Side-chain choices for a nanobody against a GCN5 family acetyltransferase

How does a binder grip a surface that mixes aromatic rings, acidic side chains and exposed backbone? Rings favor nonpolar company, while polar groups need partners to replace the water they lose. That is the problem posed by this site on a GCN5 family acetyltransferase from Loigolactobacillus.

The target sequence: MIKLVQPSELQQVITFYENLIDGMQNAKFPTDWKKGIYPSATYLSDALRRQELFVDWQDDVIVSAMVLNSAANAGYEQANWSLDVADSEVLLIHTLGVAPQQQGHGIAQQMVKFAVDYARQQHKQTIHLDAIGTNLPAQKLYSACGFTCVGTFKLFYEDTGVTDFLLYELNL

The starting nanobody: QLQLVESGGGLVQAGGSLRLSCTASGSSKYMGWFRQGPGKEREFVAIITWKSGITYYVDSVKGRFTISRDNAKNTLYLQMNSLKSEDTAVYYCAAFESGYSYQYYWGKGTRVTVSS

Folding the sequences together gives this model.
Amino acid sequence: MIKLVQPSELQQVITFYENLIDGMQNAKFPTDWKKGIYPSATYLSDALRRQELFVDWQDDVIVSAMVLNSAANAGYEQANWSLDVADSEVLLIHTLGVAPQQQGHGIAQQMVKFAVDYARQQHKQTIHLDAIGTNLPAQKLYSACGFTCVGTFKLFYEDTGVTDFLLYELNL
Amino acid sequence: QLQLVESGGGLVQAGGSLRLSCTASGSSKYMGWFRQGPGKEREFVAIITWKSGITYYVDSVKGRFTISRDNAKNTLYLQMNSLKSEDTAVYYCAAFESGYSYQYYWGKGTRVTVSS
Repeated sequence: MIKLVQPSELQQVITFYENLIDGMQNAKFPTDWKKGIYPSATYLSDALRRQELFVDWQDDVIVSAMVLNSAANAGYEQANWSLDVADSEVLLIHTLGVAPQQQGHGIAQQMVKFAVDYARQQHKQTIHLDAIGTNLPAQKLYSACGFTCVGTFKLFYEDTGVTDFLLYELNL
Repeated sequence: QLQLVESGGGLVQAGGSLRLSCTASGSSKYMGWFRQGPGKEREFVAIITWKSGITYYVDSVKGRFTISRDNAKNTLYLQMNSLKSEDTAVYYCAAFESGYSYQYYWGKGTRVTVSS
């Protein structure tokens, strides 16, 4: 069941991301996220406070989580987005993660479908996100979900430094 | 509102040097230089962490460009050596608190033209 994270669940979500990062270190497509940097406990606490943190509970276990808001990351203004809309009319998907042992079961696609439905309920015009250029599974996921790549850009993040990211849009 | 003012652009022959300056009305955790060449998208050039001085460069400028700062003057510099015609662009100063933040502050830009 995909839902907003409650304050009492925050530590379980923090532990979920920490375990995801640890479990992906030796994967074929490792995450570039780093514990203590992104997503940090402070980042997740702030997202919870703003009611932006979502979790998928299955059989009393967290299998996926993400942050949904209208706050683009720094550098998104470099992209030539197809719609010229106010920031408040854009939904951003951040930190979409699936537990390593639960991958390959369509959970990520269900989380994206939830985000699309959520964006429509919130009257958003478009959805934006990025994926690091080496993350082929993420690129495949978003393409399969109907997202269009608007280009590849050098973005700076504290955990990756400067590297290539693909920016994606889905117009609603 | 953080304000950024660039200076030091101009016309220079290939192989020459220029130094760009950016005066900031305050500080940010990160500051950097971006550029937009004719008919191209704006691209990353260099970033510096304001407090610790850690630097990042795009590969095409490594060894030729040096980003630096003077904390006392709230001033960012870009020393550009061994200039090539491909370096012709408008250069923008930028400031931001995180790559995961939605706010970049930008200067108005300073034009650099490298003639062959």

All structures here are computed, and binding effects are predicted from them rather than measured. Numbering runs sequentially along each chain, not by an antibody scheme. Every swap is made in the binder and compared with the parent, the best design so far.

Would Gly99→His + Ser101→Ile count as an affinity-maturing change? Prediction: no, it erodes affinity. In the parent, both residues form backbone hydrogen bonds with target Ala74, and the Gly99 backbone also bonds to target Glu158. The variant cannot be placed reliably. Larger side chains may obstruct that close approach, though neither swap can be blamed alone. The starting design remains the parent.

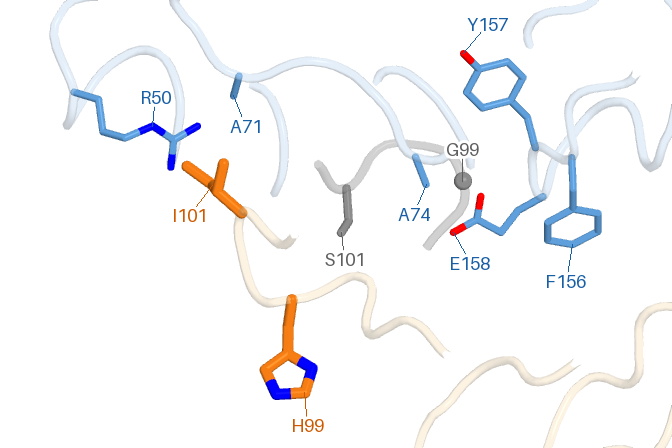
Gly99→His + Ser101→Ile is laid onto the parent's pose near target Ala71, Ala74 and Glu158, with old side chains gray, new ones orange and target residues blue. Dashes in these pictures mark polar contacts in a single prediction; the text follows the consensus of the predictions, so the two can differ.

Does the Tyr30→Val variant bind less or more avidly than the parent? Prediction: less avidly. Binder Tyr30 rests against target Phe156, and with valine no dependable binding geometry emerges. A short, branched side chain probably cannot reproduce the fit of one ring against another.

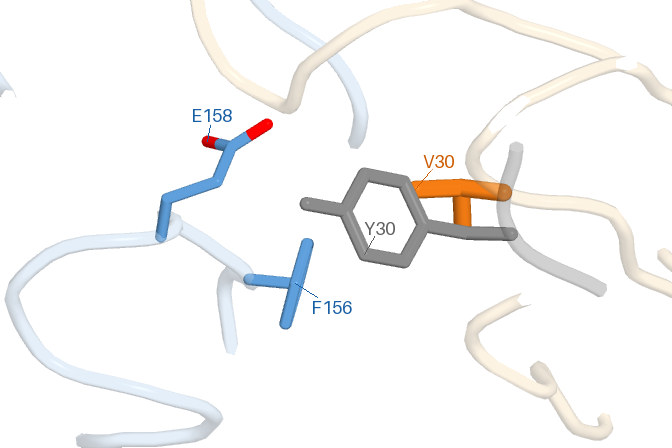
Tyr30→Val is shown beside target Phe156 and Glu158.

Is it true that Tyr100→Trp binds more poorly than the parent? Prediction: yes, it binds more poorly. Binder Tyr100 lies against target Tyr38, Tyr157 and Asp159, and hydrogen-bonds to that aspartate. Tryptophan is larger and carries its hydrogen-bond donor elsewhere, which may spoil the match, although its placement is uncertain.

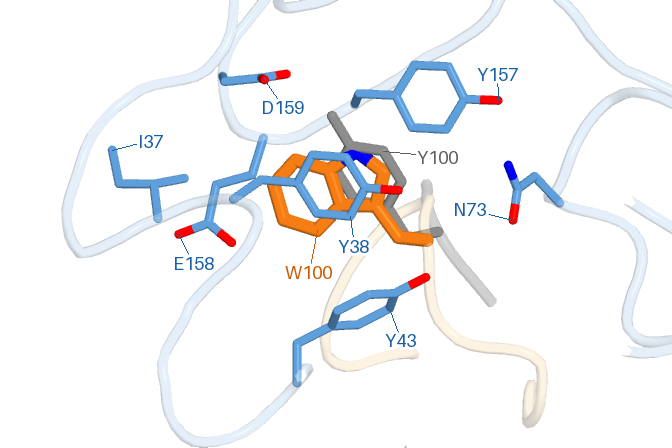
Tyr100→Trp is shown among target Tyr38, Tyr157 and Asp159.

Would Gly99→Ile + Tyr104→Gly disrupt binding? Prediction: yes, binding is disrupted. Both parent residues meet target Ala74, Gly99 through a backbone hydrogen bond and Tyr104 through packing. The swaps add bulk at one position and strip it from the other, and no trustworthy complex results. Either change could be responsible.

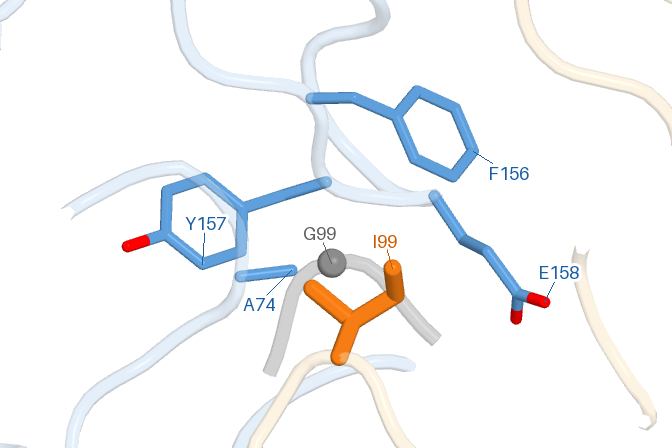
Gly99→Ile is shown with target Ala74, Phe156, Tyr157 and Glu158.

What is the binding consequence of Tyr30→Leu? Prediction: reduced binding. Leucine reaches farther than valine, yet this variant also lacks a well-defined position on the target. Hydrophobicity alone seems insufficient to replace the tyrosine against target Phe156.

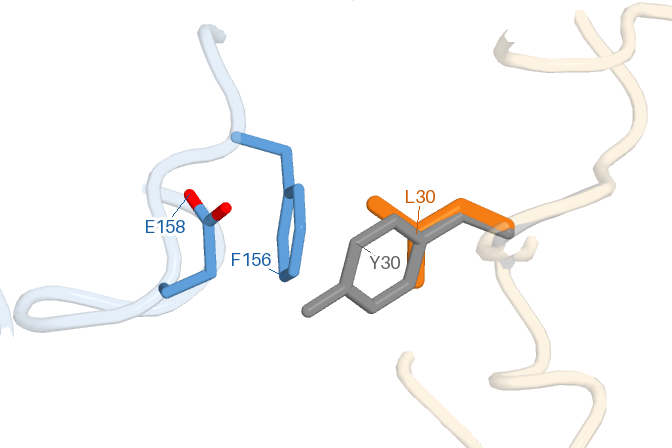
Tyr30→Leu is laid onto the parent's pose beside target Phe156 and Glu158.

What is the verdict on Tyr30→Trp? Prediction: unfavorable, with weaker binding. Tryptophan could offer target Phe156 an aromatic face, but the modelled arrangement is too doubtful to show that it does. Together with valine and leucine, it suggests that tyrosine's particular size or its hydroxyl matters here.

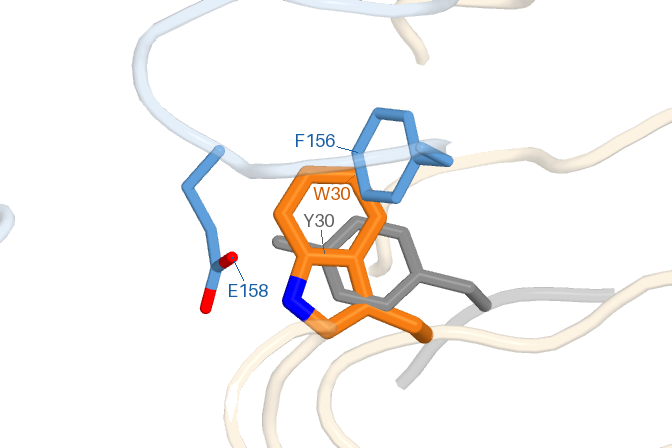
Tyr30→Trp is shown next to target Phe156 and Glu158.

Would Tyr56→Phe mature affinity? Prediction: no, affinity falls. Binder Tyr56 also leans on target Phe156, and the swap removes only its hydroxyl. That group has no evident hydrogen bond to the target, and the variant's geometry is unresolved, so the contacts do not explain the loss.

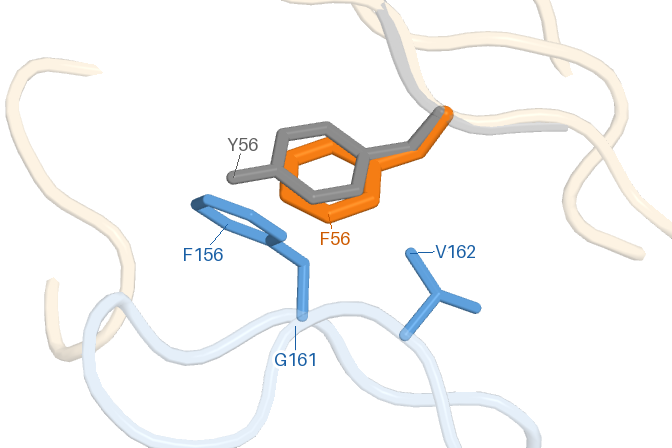
Tyr56→Phe is laid onto the parent's pose near target Phe156, Gly161 and Val162.

Does Tyr104→Ile bind less or more avidly than the parent, still the starting design? Prediction: more avidly. Isoleucine keeps the tyrosine's contact with target Ala74, and elsewhere binder Phe44 gains a backbone hydrogen bond to target Gln78. A compact aliphatic group may suit alanine's small methyl and let the binder settle differently. This variant becomes the parent.

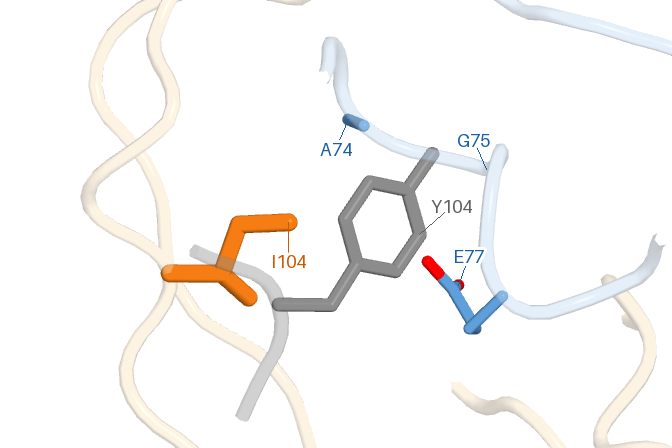
Tyr104→Ile is shown with target Ala74, Gly75 and Glu77.

Suppose a colleague thinks Tyr30→Val + Tyr56→Thr binds more poorly than this parent: should we agree? Prediction: yes, it binds far more poorly. Both tyrosines touch target Phe156, and in this parent Tyr56 also reaches target Gly161 and Val162. The variant has no reliable placement. Shortening both side chains plausibly leaves much of that patch uncovered, but their shares of the loss cannot be separated.

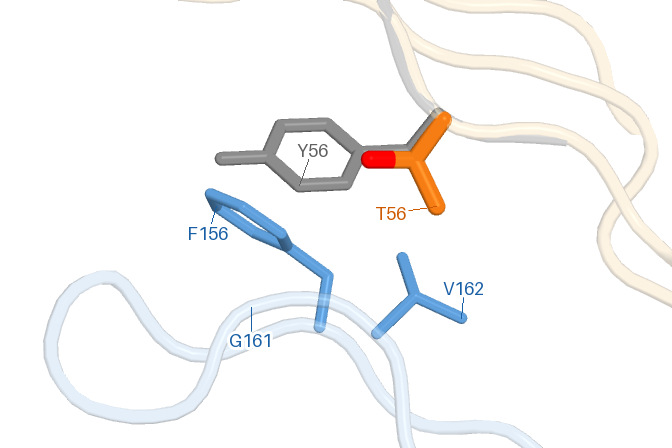
Tyr56→Thr is laid onto the parent's pose beside target Phe156, Gly161 and Val162.

Would Tyr100→Phe disrupt binding? Prediction: yes, severely. Binder Tyr100 now nestles against target Tyr38, Tyr157, Glu158 and Asp159, still hydrogen-bonding to Asp159. Phenylalanine preserves the ring but lacks the hydroxyl. Although the new geometry is uncertain, so large a penalty for so small a change suggests that this hydrogen bond is an anchor.

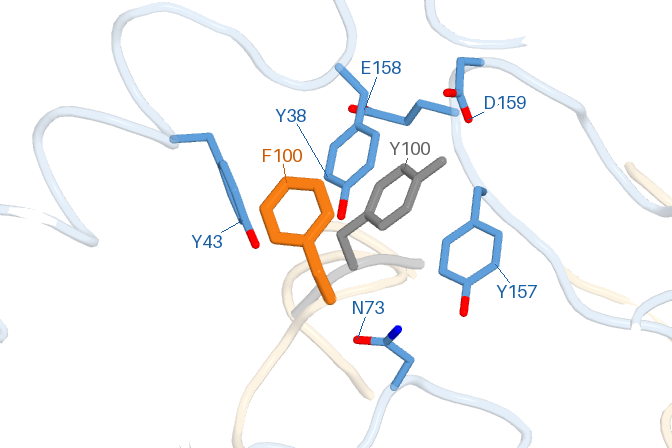
Tyr100→Phe is shown among target Tyr38, Tyr157, Glu158 and Asp159.

How would you summarize the effect of Tyr56→Phe + Tyr100→Lys? Prediction: greatly reduced binding. Lysine might in principle pair with target Glu158 or Asp159, but no credible complex supports that. A flexible cation is probably a poor substitute for a ring seated against target Tyr38 and Tyr157. Tyr56→Phe is unfavorable alone in the starting design, so it may contribute too.

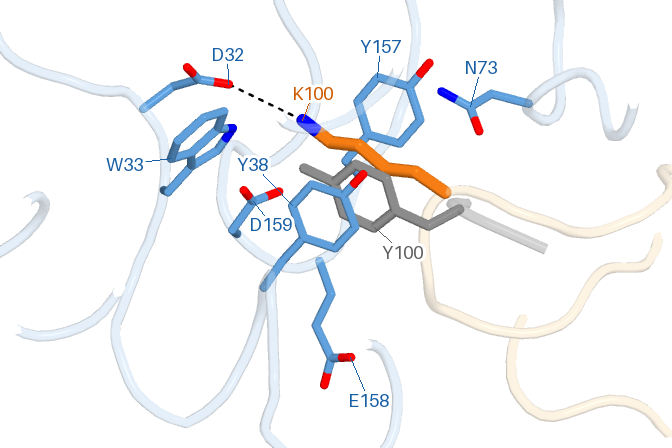
Tyr100→Lys is shown with target Tyr38, Tyr157, Glu158 and Asp159.

What is the verdict on Ser98→Ala? Prediction: strongly unfavorable, with much weaker binding. Binder Ser98 hydrogen-bonds to target Glu158, and the alanine variant finds no convincing fit. Removing the hydroxyl probably deprives the carboxylate of a partner, much as removing the hydroxyl of binder Tyr100 would at the neighboring acid.

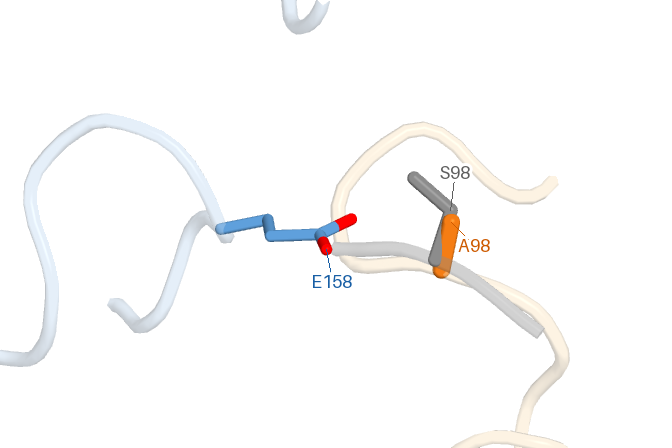
Ser98→Ala is shown beside target Glu158.

Would Tyr30→Gln + Ile47→Val be an affinity-maturing change? Prediction: no, it erodes affinity sharply. Both parent residues press against target Phe156, while the variant's contacts cannot be assigned with confidence. The earlier swaps of binder Tyr30 make glutamine the likelier cause, though this trial does not isolate it.

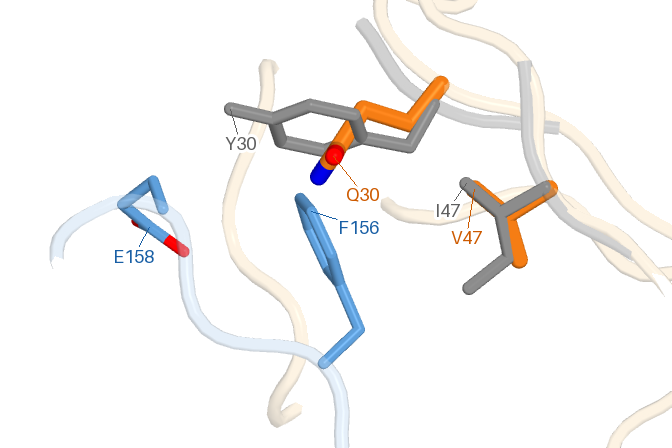
Tyr30→Gln + Ile47→Val is laid onto the parent's pose near target Phe156 and Glu158.

Does Tyr56→Glu bind less or more avidly than the parent, whose only swap is Tyr104→Ile? Prediction: more avidly. Glutamate gives up the contact with target Phe156, stays against target Gly161 and Val162, and adds a hydrogen bond to the Val162 backbone. A carboxylate is a good acceptor for a backbone NH, and that bond, which phenylalanine's side chain cannot make, seems worth more than the ring. Glu56 is carried forward.

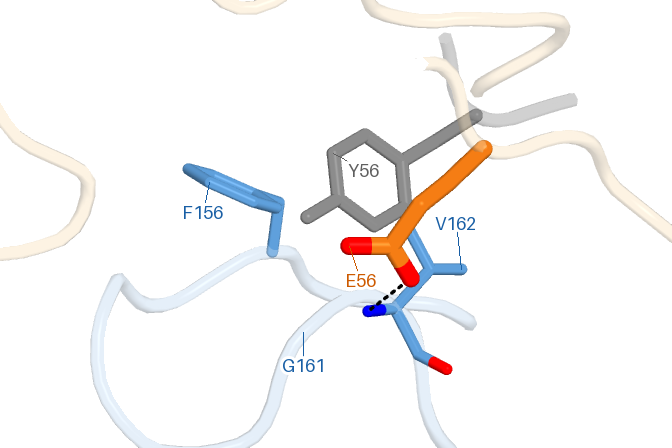
Tyr56→Glu is shown with target Phe156, Gly161 and Val162.

Is it true that Ile47→Val + Tyr102→Ser binds more poorly than the parent? Prediction: no, it binds more strongly. Valine still touches target Phe156, and binder Glu56 now reaches that ring too. Binder Tyr102 lies against target Ala71 and Ala72, whereas serine keeps only the packing with Ala71. Trimming bulk may ease the fit, but neither swap earns the credit alone. Both enter the parent.

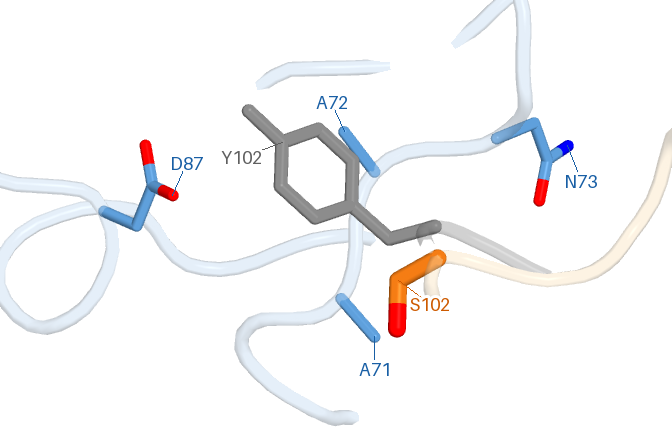
Tyr102→Ser is shown near target Ala71, Ala72 and Asn73.

Would Val47→Tyr disrupt binding? Prediction: yes, badly. Tyrosine keeps the contact with target Phe156 and extends to target Val162, but binder Glu56 loses its own contact with Phe156. The ring probably crowds a space that accommodates valine or isoleucine, so touching more of the target need not help. Valine stays.

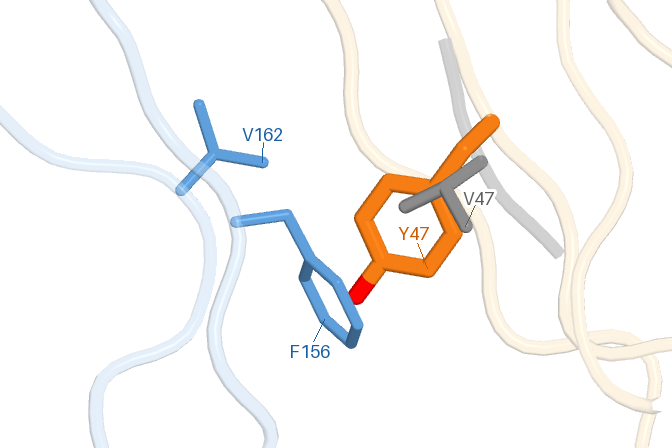
Val47→Tyr is shown beside target Phe156 and Val162.

What does Ser101→Glu do to binding? Prediction: it greatly enhances it. In this parent, serine only grazes target Ala72, Asn73 and Ala74. Glutamate hydrogen-bonds to target Tyr43 and Asn69, fits against target Tyr43, Ala71 and His94, and makes a backbone hydrogen bond with target Asn73. Its longer reach apparently gains enough to outweigh the like charge of nearby target Glu52, along with lost packing between binder Glu56 and target Phe156 and between binder Ser102 and target Ala71. This variant becomes the parent.

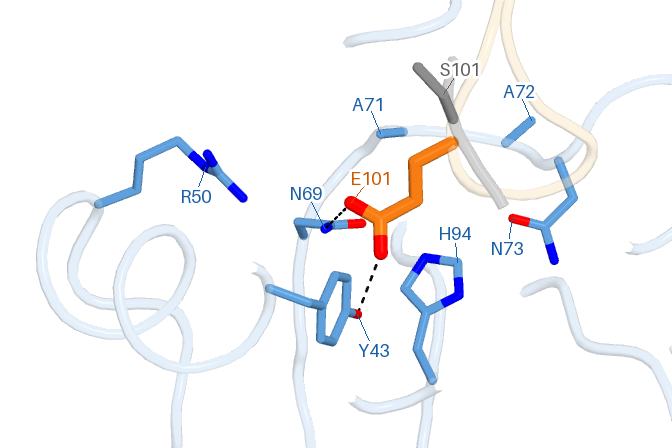
Ser101→Glu is shown among target Tyr43, Asn69, Ala71, Asn73 and His94.

What is the verdict on Phe96→Val? Prediction: unfavorable, with far weaker binding. Binder Phe96 spans target Ala74 and Phe156, whereas valine reaches only Phe156. Binder Phe44 also loses its backbone hydrogen bond to target Gln78, and binder Glu56 its packing against target Gly161 and Val162. These wider losses suggest that the ring helps seat the whole binder. Phenylalanine stays.

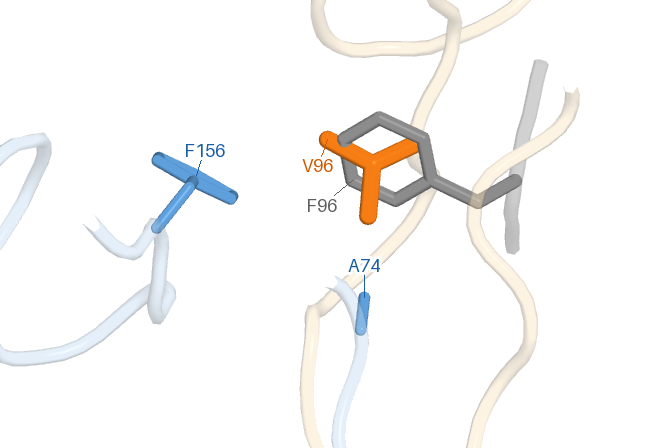
Phe96→Val is shown with target Ala74 and Phe156.

The best design overall carries Ile47→Val + Tyr56→Glu + Ser101→Glu + Tyr102→Ser + Tyr104→Ile. It is predicted to bind far better than the starting nanobody, and its interface is modelled with confidence.

Its sequence: QLQLVESGGGLVQAGGSLRLSCTASGSSKYMGWFRQGPGKEREFVAVITWKSGITEYVDSVKGRFTISRDNAKNTLYLQMNSLKSEDTAVYYCAAFESGYESQIYWGKGTRVTVSS

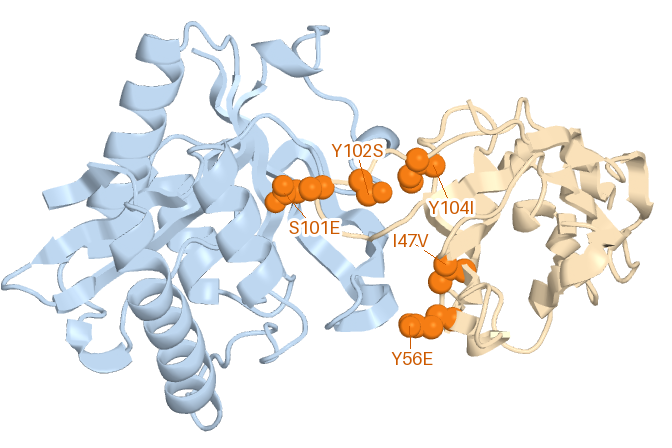
The whole final complex shows the target in pale blue and the binder in pale orange, with side chains that differ from the start as orange spheres.

So what does this target want from a binder? Around target Phe156, the predictions favor closely fitted packing: tyrosine at binder position 30, phenylalanine at 96 and a modest aliphatic side chain such as valine at 47. At the target's acidic loop they favor hydroxyl donors, with binder Ser98 meeting Glu158 and binder Tyr100 meeting Asp159. Along the target loop from Ala71 to Ala74, they favor backbone pairing through binder Gly99 and Ser102, with compact packing from binder Ile104, although the evidence for positions 99 and 102 comes only from combined swaps.

The predictions also favor glutamate where it can reach hydrogen-bond donors: at binder position 56 for the backbone of target Val162, and especially at 101 for target Tyr43 and Asn69. They argue against replacing binder Tyr30, removing the hydroxyls at 98 or 100, shrinking the ring at 96, putting a large ring at 47 and, more tentatively, adding bulk at 99.